The target is the molecular chaperone TorD from a Nitrospirota bacterium, possibly a single domain of it. Its binding site spans helices and loops, with hydrophobic patches beside acidic side chains.

Target sequence: MLLDAFNQDLSQAYKVLSSFYLYGITGDILDELSEEFELSPDMDPSEDIEEDFFNLISSPAAVLPPYESLYATDIAEHGSIKGTIPEDVSRFYADAGLDLAPEMTTIAPDHIGLEMLFVSYLIENNRIDVLRRFFSLHIISWVPHYCDLLKEEAQTAFMKEIGGITKELVLTDFEDLSHG

The starting design is a 67-residue minibinder that meets this site with an N-terminal loop and two helices.

Starting sequence: QRFPFFQYDEDNLGEAIAAARRYVEQLERGLRIARRRGDEDAAREIQRQLEEARRFLAELEEEYRRQ

Folding the sequences together gives this model.
């Protein structure tokens, strides 16, 4: 019961961040981030956050395209993966019963938002052995570094905080998974 | 909860629609930014992405209506 409630809180953190990296502050995502994390909804004008998100993450010419394969070194740092990074990530999804919709071709499997959503899924379903492997191969290998770049390049305090929050979350959870 | 780009069954179709709508909204906001800046290359690419996303959303909405 206590462990289940803790897992739901942790899963929610990854869901909210996934939504941010995929959709920015559309809909109620800004409020969800404020509730989940200690973020002020008035930290920056929302228009500035939207523009920063576009420039850094979502634009076709984004400064920091949010795909693992662009930042991770290959086999030497990731351990043993099968094929390319997007192919190995897709294999993790398929093995868990999740397939990408073939109609949507614009976001590759190794997008940070999809990988974080998958982490949330594994936590919710108590797939800890799979979670440990996926996290080691496809999260910790690049997300902390990506967050450092995000904090460096961001123009808004809000986006710098998101980078810090994301980095702290994955480093803390990797430590917990490593000692479990 | 939201698996915006994963295949969906009848049990989670509503969540898929919500996610696809958020993605369409994000693309629409990006297109306005690109056009305001006169970035024609970005605008053209975002417009292609938006057409794809809108088609997918329409297919999901039609499937939902048939239930």
């Amino acid at each position: 019961m206590l462990l289940d409630a803790f897992n739901q809180d942790l899963s929610q953190a990854y869901k909210v961040l996934s939504s941010f990296y995929l959709y920015g502050i559309t809909g109620d995502i800004l409020d969800e981030l404020s509730e989940e994390f200690e973020l002020s909804p008035d930290m920056d004008p929302s228009e500035d956050i939207e523009e920063d998100f576009f420039n850094l993450i979502s634009s076709p010419a984004a400064v920091l395209p949010p795909y693992e394969s662009l930042y991770a070194t290959d086999i030497a740092e990731h351990g043993s993966i099968k094929g390319t990074i997007p192919e190995d990530v897709s294999r993790f999804y398929a093995d868990a019963g999740l397939d990408l919709a073939p109609e949507m071709t614009t976001i590759a499997p190794d997008h940070i938002g999809l990988e974080m959503l998958f982490v949330s899924y594994l936590i919710e379903n108590n797939r800890i052995d799979v979670l440990r492997r996926f996290f080691s191969l496809h999260i910790i290998s690049w997300v902390p570094h990506y967050c450092d770049l995000l904090k460096e390049e961001a123009q808004t305090a809000f986006m710098k905080e998101i980078g810090g929050i994301t980095k702290e979350l994955v480093l803390t959870d990797f430590e917990d998974l490593s000692h479990g | 909860q939201r698996f915006p780009f994963f295949q969906y069954d009848e049990d989670n179709l509503g969540e898929a629609i919500a996610a696809a709508r958020r993605y369409v909204e994000q693309l629409e906001r990006g297109l306005r930014i690109a056009r305001r800046r006169g970035d024609e290359d970005a605008a053209r690419e975002i417009q292609r992405q938006l057409e794809e996303a809108r088609r997918f959303l329409a297919e999901l909405e039609e499937e939902y209506r048939r239930q």

All structures and outcomes here come from computation, not measurement. Each mutant is compared with the parent, the best design so far. Residues belong to the binder unless marked as the target's.

## Mutant 1

Q: Do A34->I in helix 1 and F56->M in helix 2 hurt predicted binding?

A: Yes, badly. I34 packs against target F54, which alanine only grazes. F56 covers target A101, E103 and M104, but methionine keeps only M104. Losing the broad ring or crowding position 34 could be responsible.

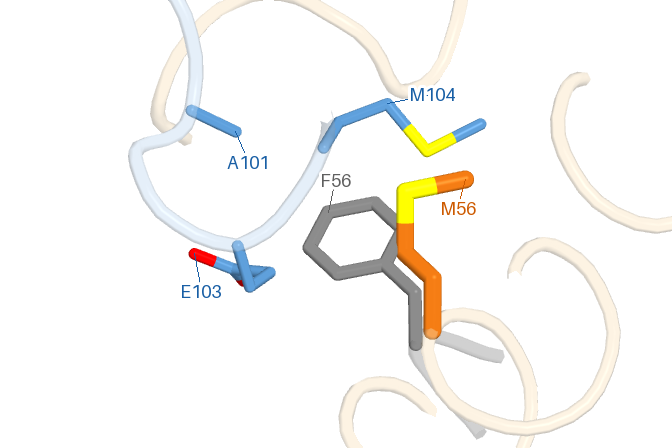
F56->M beside target A101, E103 and M104, with the old side chain gray, the new one orange and the target blue. The close-ups each come from a single predicted structure, whose polar contacts are dashed; only those that persist from model to model count as bonds in the text.

## Mutant 2

Q: Are Q7->R in the loop and Y23->L in helix 1 predicted to make the binder stick better?

A: No, predicted binding stays roughly level. R7 keeps the backbone hydrogen bond to target D99, which needs no particular side chain. L23 still touches target Y23 but loses target M104, I107 and the hydrogen bond to T106, at surprisingly little net cost.

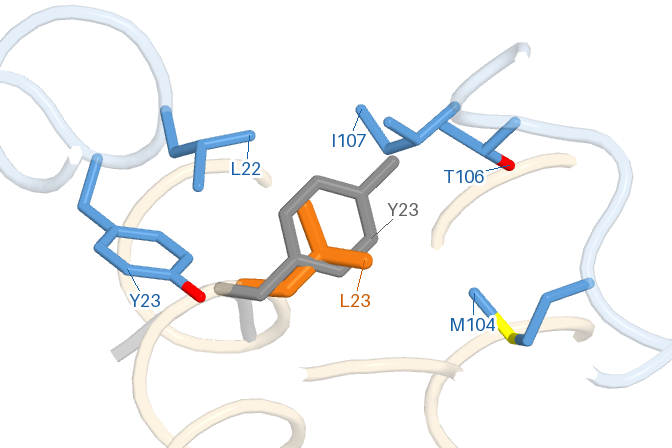
Y23->L among target Y23, M104, T106 and I107.

## Mutant 3

Q: Compared with the parent, do F6->I in the loop and F56->N in helix 2 improve predicted binding?

A: No, it declines sharply. I6 leaves target Y93, L98 and L100, and F5 takes over those contacts while losing target M104. Small, polar N56 touches only target E103. Both mutations remove a ring from a largely hydrophobic patch, so either may be costly.

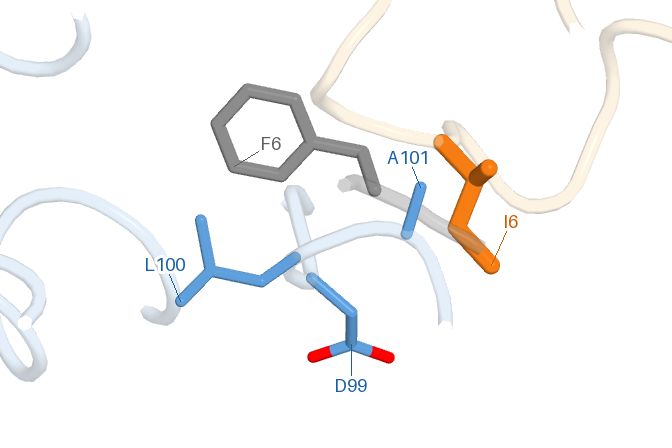
F6->I near target D99, L100 and A101, with the old binder laid onto the new pose.

## Mutant 4

Q: Do Q26->L in helix 1 and A53->M in helix 2 weaken predicted binding?

A: No, it is essentially unchanged. L26 cannot hydrogen-bond to the backbone of target L22, but it keeps target Y23 and F53 and adds T26. M53 reaches target M104, which alanine hardly does. The added packing may offset the lost polar contact.

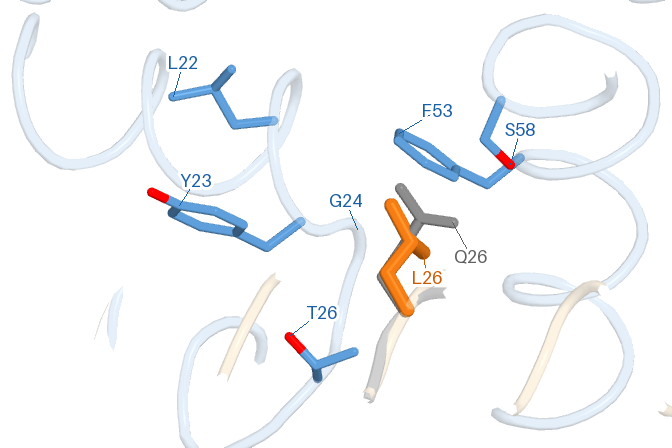
Q26->L near target L22, Y23, T26 and F53.

## Mutant 5

Q: Should we expect tighter binding from E52->D and F56->L, both in helix 2?

A: No, predicted binding is worse. E52 packs on target M104 and T105 and hydrogen-bonds to the latter, whereas aspartate, one carbon shorter, scarcely reaches T105. L56 loses target A101. Reach seems to matter along this target loop.

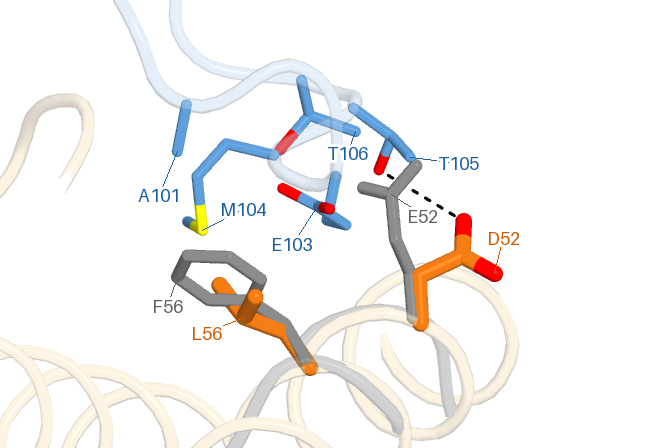
E52->D and F56->L along target A101, E103, M104 and T105.

## Mutant 6

Q: Does predicted binding improve with R22->K and A34->Y, both in helix 1?

A: No, it falls steeply. Lysine keeps the charge yet loses arginine's salt bridges to target D28 and E32 and its packing on target I29. Y34 hydrogen-bonds to target S59, while A42 loses target P60. As in mutant 1, bulk at position 34 may disturb the fit.

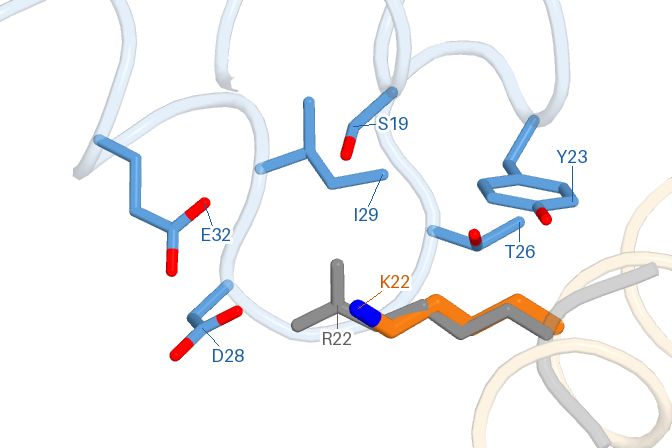
R22->K near target Y23, D28, I29 and E32.

## Mutant 7

Q: Do E25->K in helix 1 and F56->W in helix 2 harm predicted binding?

A: No, it is about the same. Position 25 packs on target T26 with either charge. Tryptophan covers target A101, E103 and M104 just as phenylalanine does, suggesting that a broad aromatic face suits this spot.

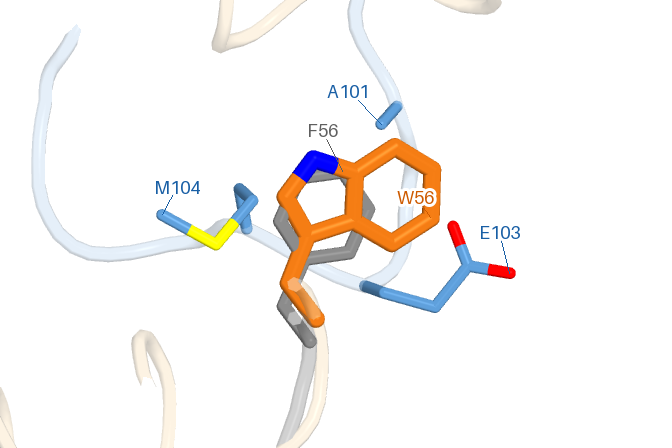
F56->W against target A101, E103 and M104.

## Mutant 8

Q: Do R37->M in helix 1 and A53->F in helix 2 strengthen modelled binding?

A: No, they weaken it. Methionine cannot replace arginine's salt bridge to target E51 or hydrogen bond to target N55. F53 gains target M104 and T106, but Y23 and E52 both lose target M104, so the new ring may be displacing its neighbours.

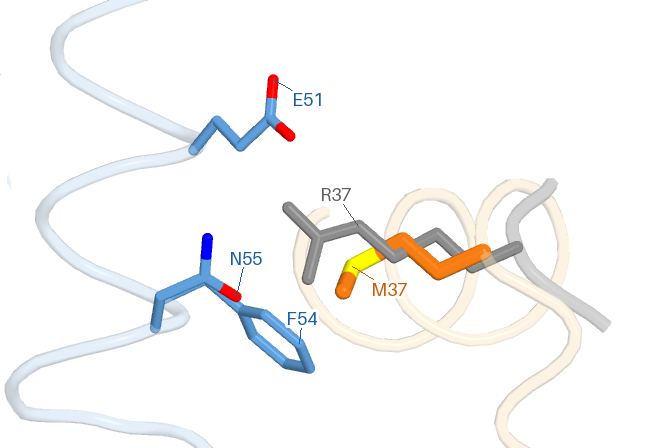
R37->M near target E51, F54 and N55.

## Mutant 9

Q: Do the loop mutations F3->V and F6->R improve on the parent's predicted binding?

A: No, it is far worse. F3 packs on target L98, L117 and Y121, while valine only brushes L117. R6 trades its hydrophobic patch for a salt bridge to target E103, and F5 and Q7 lose their backbone hydrogen bonds to the target. The new charge pair appears to be poor compensation.

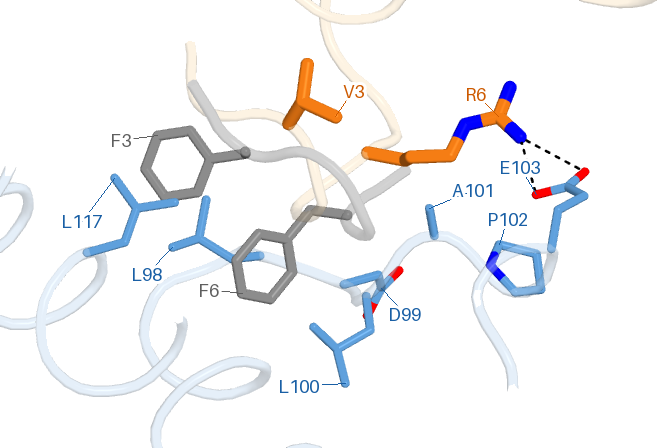
F6->R and F3->V near target L98, D99, L100, E103 and L117.

## Mutant 10

Q: Do R22->M and R37->Q, both in helix 1, hurt predicted binding?

A: No, they help, and this mutant becomes the parent. M22 gives up the salt bridges but packs on target Y23, T26 and I29, a surface that suits a flexible nonpolar chain. Q37 hydrogen-bonds to target E51 and N55, which M37 could not. Neither mutation is tested alone, so we cannot divide the credit. In the loop, F3 loses target Y121.

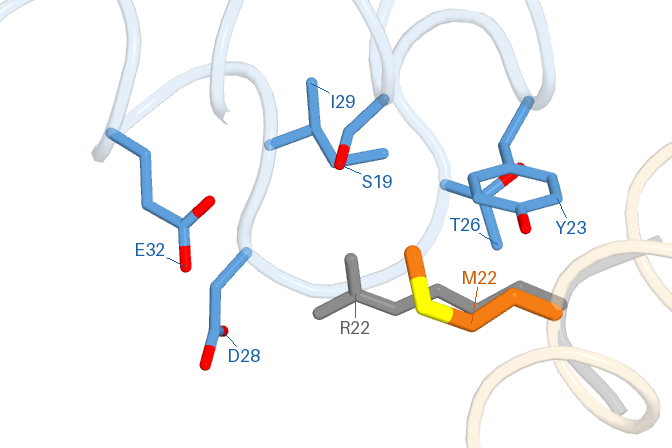
R22->M among target Y23, T26, D28, I29 and E32.

## Mutant 11

Q: Are R2->A and F3->K in the loop expected to tighten binding?

A: No, predicted binding stays about where it is. R2 has no steady contact to lose in this parent. K3 touches target L98 instead of L117, which P4 picks up. The ring at position 3 looks dispensable here.

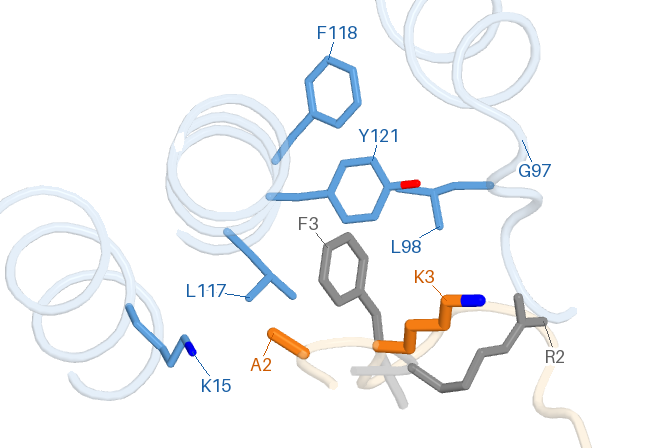
F3->K and R2->A near target L98, L117 and Y121.

## Mutant 12

Q: Is predicted binding better with R2->A in the loop and E59->Y in helix 2?

A: No, it is on a par with the parent. Tyrosine removes a negative charge close to target E103, but neither new residue makes a steady contact. That repulsion may be weak to begin with.

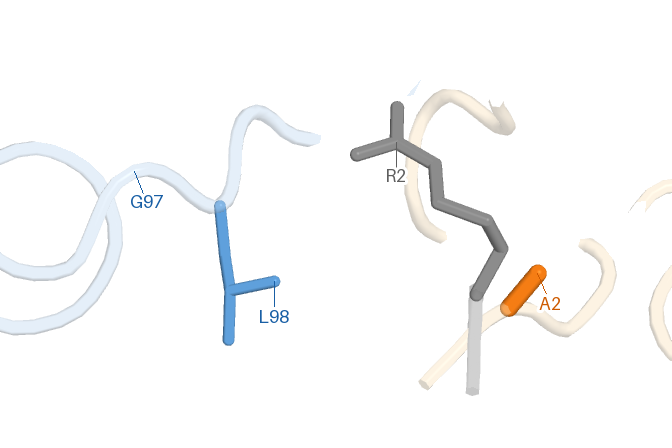
R2->A near target G97 and L98.

## Mutant 13

Q: Do Q1->M and F3->S in the loop damage predicted binding?

A: No, they improve it, and both carry forward into a new parent. Q1 only grazes target K15, whereas M1 packs on target L98, L117 and Y121, the patch F3 holds in the starting design. S3 makes only light contact, F6 gains target L117, and R2 adds a backbone hydrogen bond to target Y23. The small serine may give methionine room to settle in.

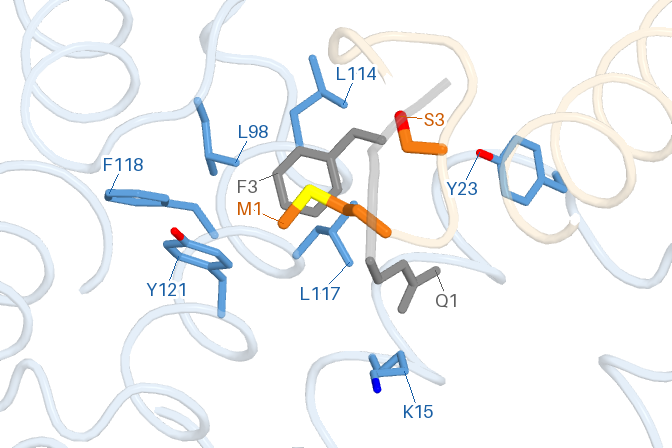
Q1->M and F3->S near target K15, L98, L117 and Y121.

## Mutant 14

Q: Do F6->Y in the loop and Q26->Y in helix 1 give a better predicted grip?

A: No, it is much worse. The pose shifts, Y6 leaves target Y93, L98, L100 and L117, and M1 loses its patch. Y26 gives up target F53 and the hydrogen bond to target L22, touching target T26 and S58 instead. A hydroxyl on the hydrophobic patch, extra bulk at 26, or both may force the move.

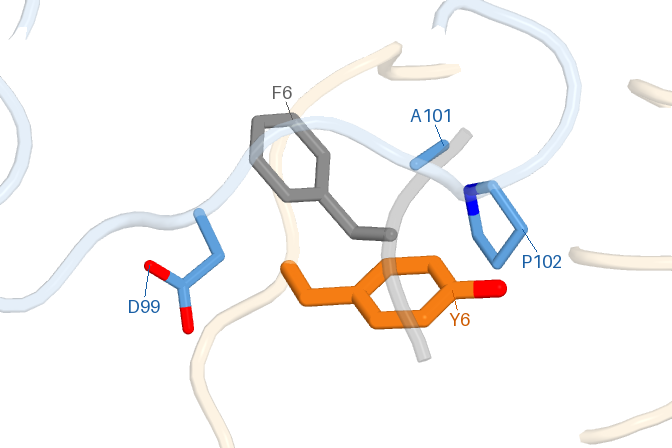
F6->Y near target D99, A101 and P102, with the old binder laid onto the new pose.

## Mutant 15

Q: Does pairing F6->Y with Y23->L in helix 1 improve predicted binding?

A: No, it declines. Y6 again abandons the hydrophobic patch, keeping to a backbone hydrogen bond with target D99. L23 loses tyrosine's packing and its bond to target T106. Since Y23->L is tolerated in mutant 2, F6->Y is the likelier cause, although the parent differs.

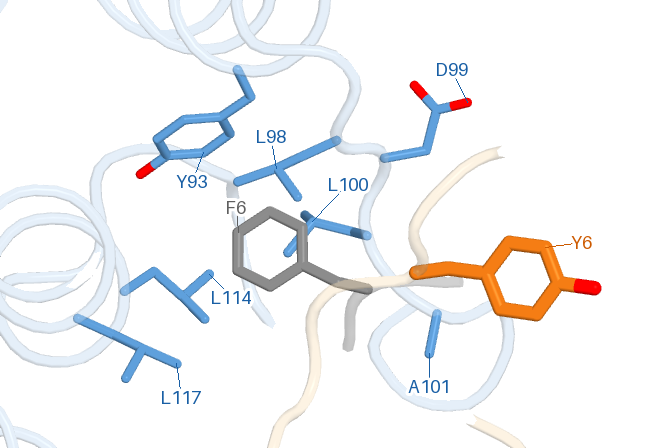
F6->Y near target Y93, L98, D99, L100 and L117.

## Mutant 16

Q: Do F5->Y in the loop and A19->P in helix 1 hurt predicted binding?

A: Yes, they do. Y5 keeps target I107 and L114 but loses L22 and M104, perhaps because its hydroxyl suits these nonpolar surroundings poorly. Proline, which tends to disrupt helices, loosens position 19's contact with target Y23. R2 also loses its bonds to target S19, Y23 and E32.

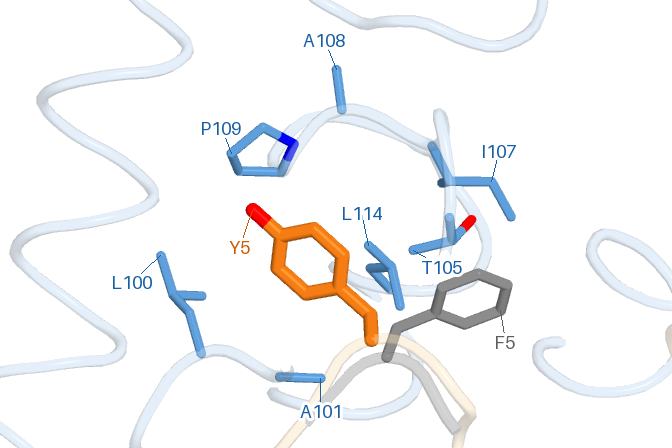
F5->Y near target A101, I107 and L114.

## What the target wants

The best design overall is mutant 13, carrying Q1->M, F3->S, R22->M and R37->Q. It is predicted to bind better than the starting design, with a confidently modelled interface.

Final sequence: MRSPFFQYDEDNLGEAIAAARMYVEQLERGLRIARRQGDEDAAREIQRQLEEARRFLAELEEEYRRQ

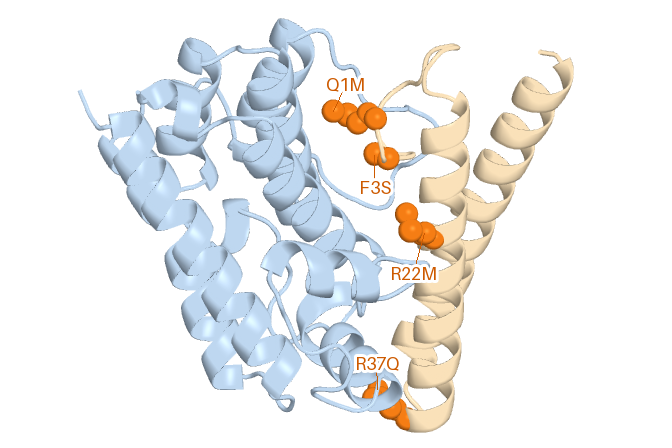
The final complex, with the target pale blue, the binder pale orange and the side chains that differ from the start as orange spheres.

Because every mutant carries paired mutations, preferences at single positions are inferences. In the loop, the predictions favor nonpolar anchors: M1 on target L98, L117 and Y121, F5 on target L22, M104, I107 and L114, and F6 on target Y93, L98 and L100. A small residue at 3 goes well with M1, and positions 5 and 7 supply backbone hydrogen bonds.

In helix 1, they favor methionine at 22 against target Y23, T26 and I29, a small residue at 34, and a hydrogen-bonding glutamine at 37 near target N55. R29 and R36 keep their salt bridges to target E50 and E51. In helix 2, they favor the reach of glutamate at 52 and an aromatic ring at 56 over target A101, E103 and M104.

The predictions argue against replacing F6, even with tyrosine, against bulk at 34, and against losing the ring at 56. Tyrosine at 5 or 26, proline at 19 and phenylalanine at 53 also appear only in poorer mutants.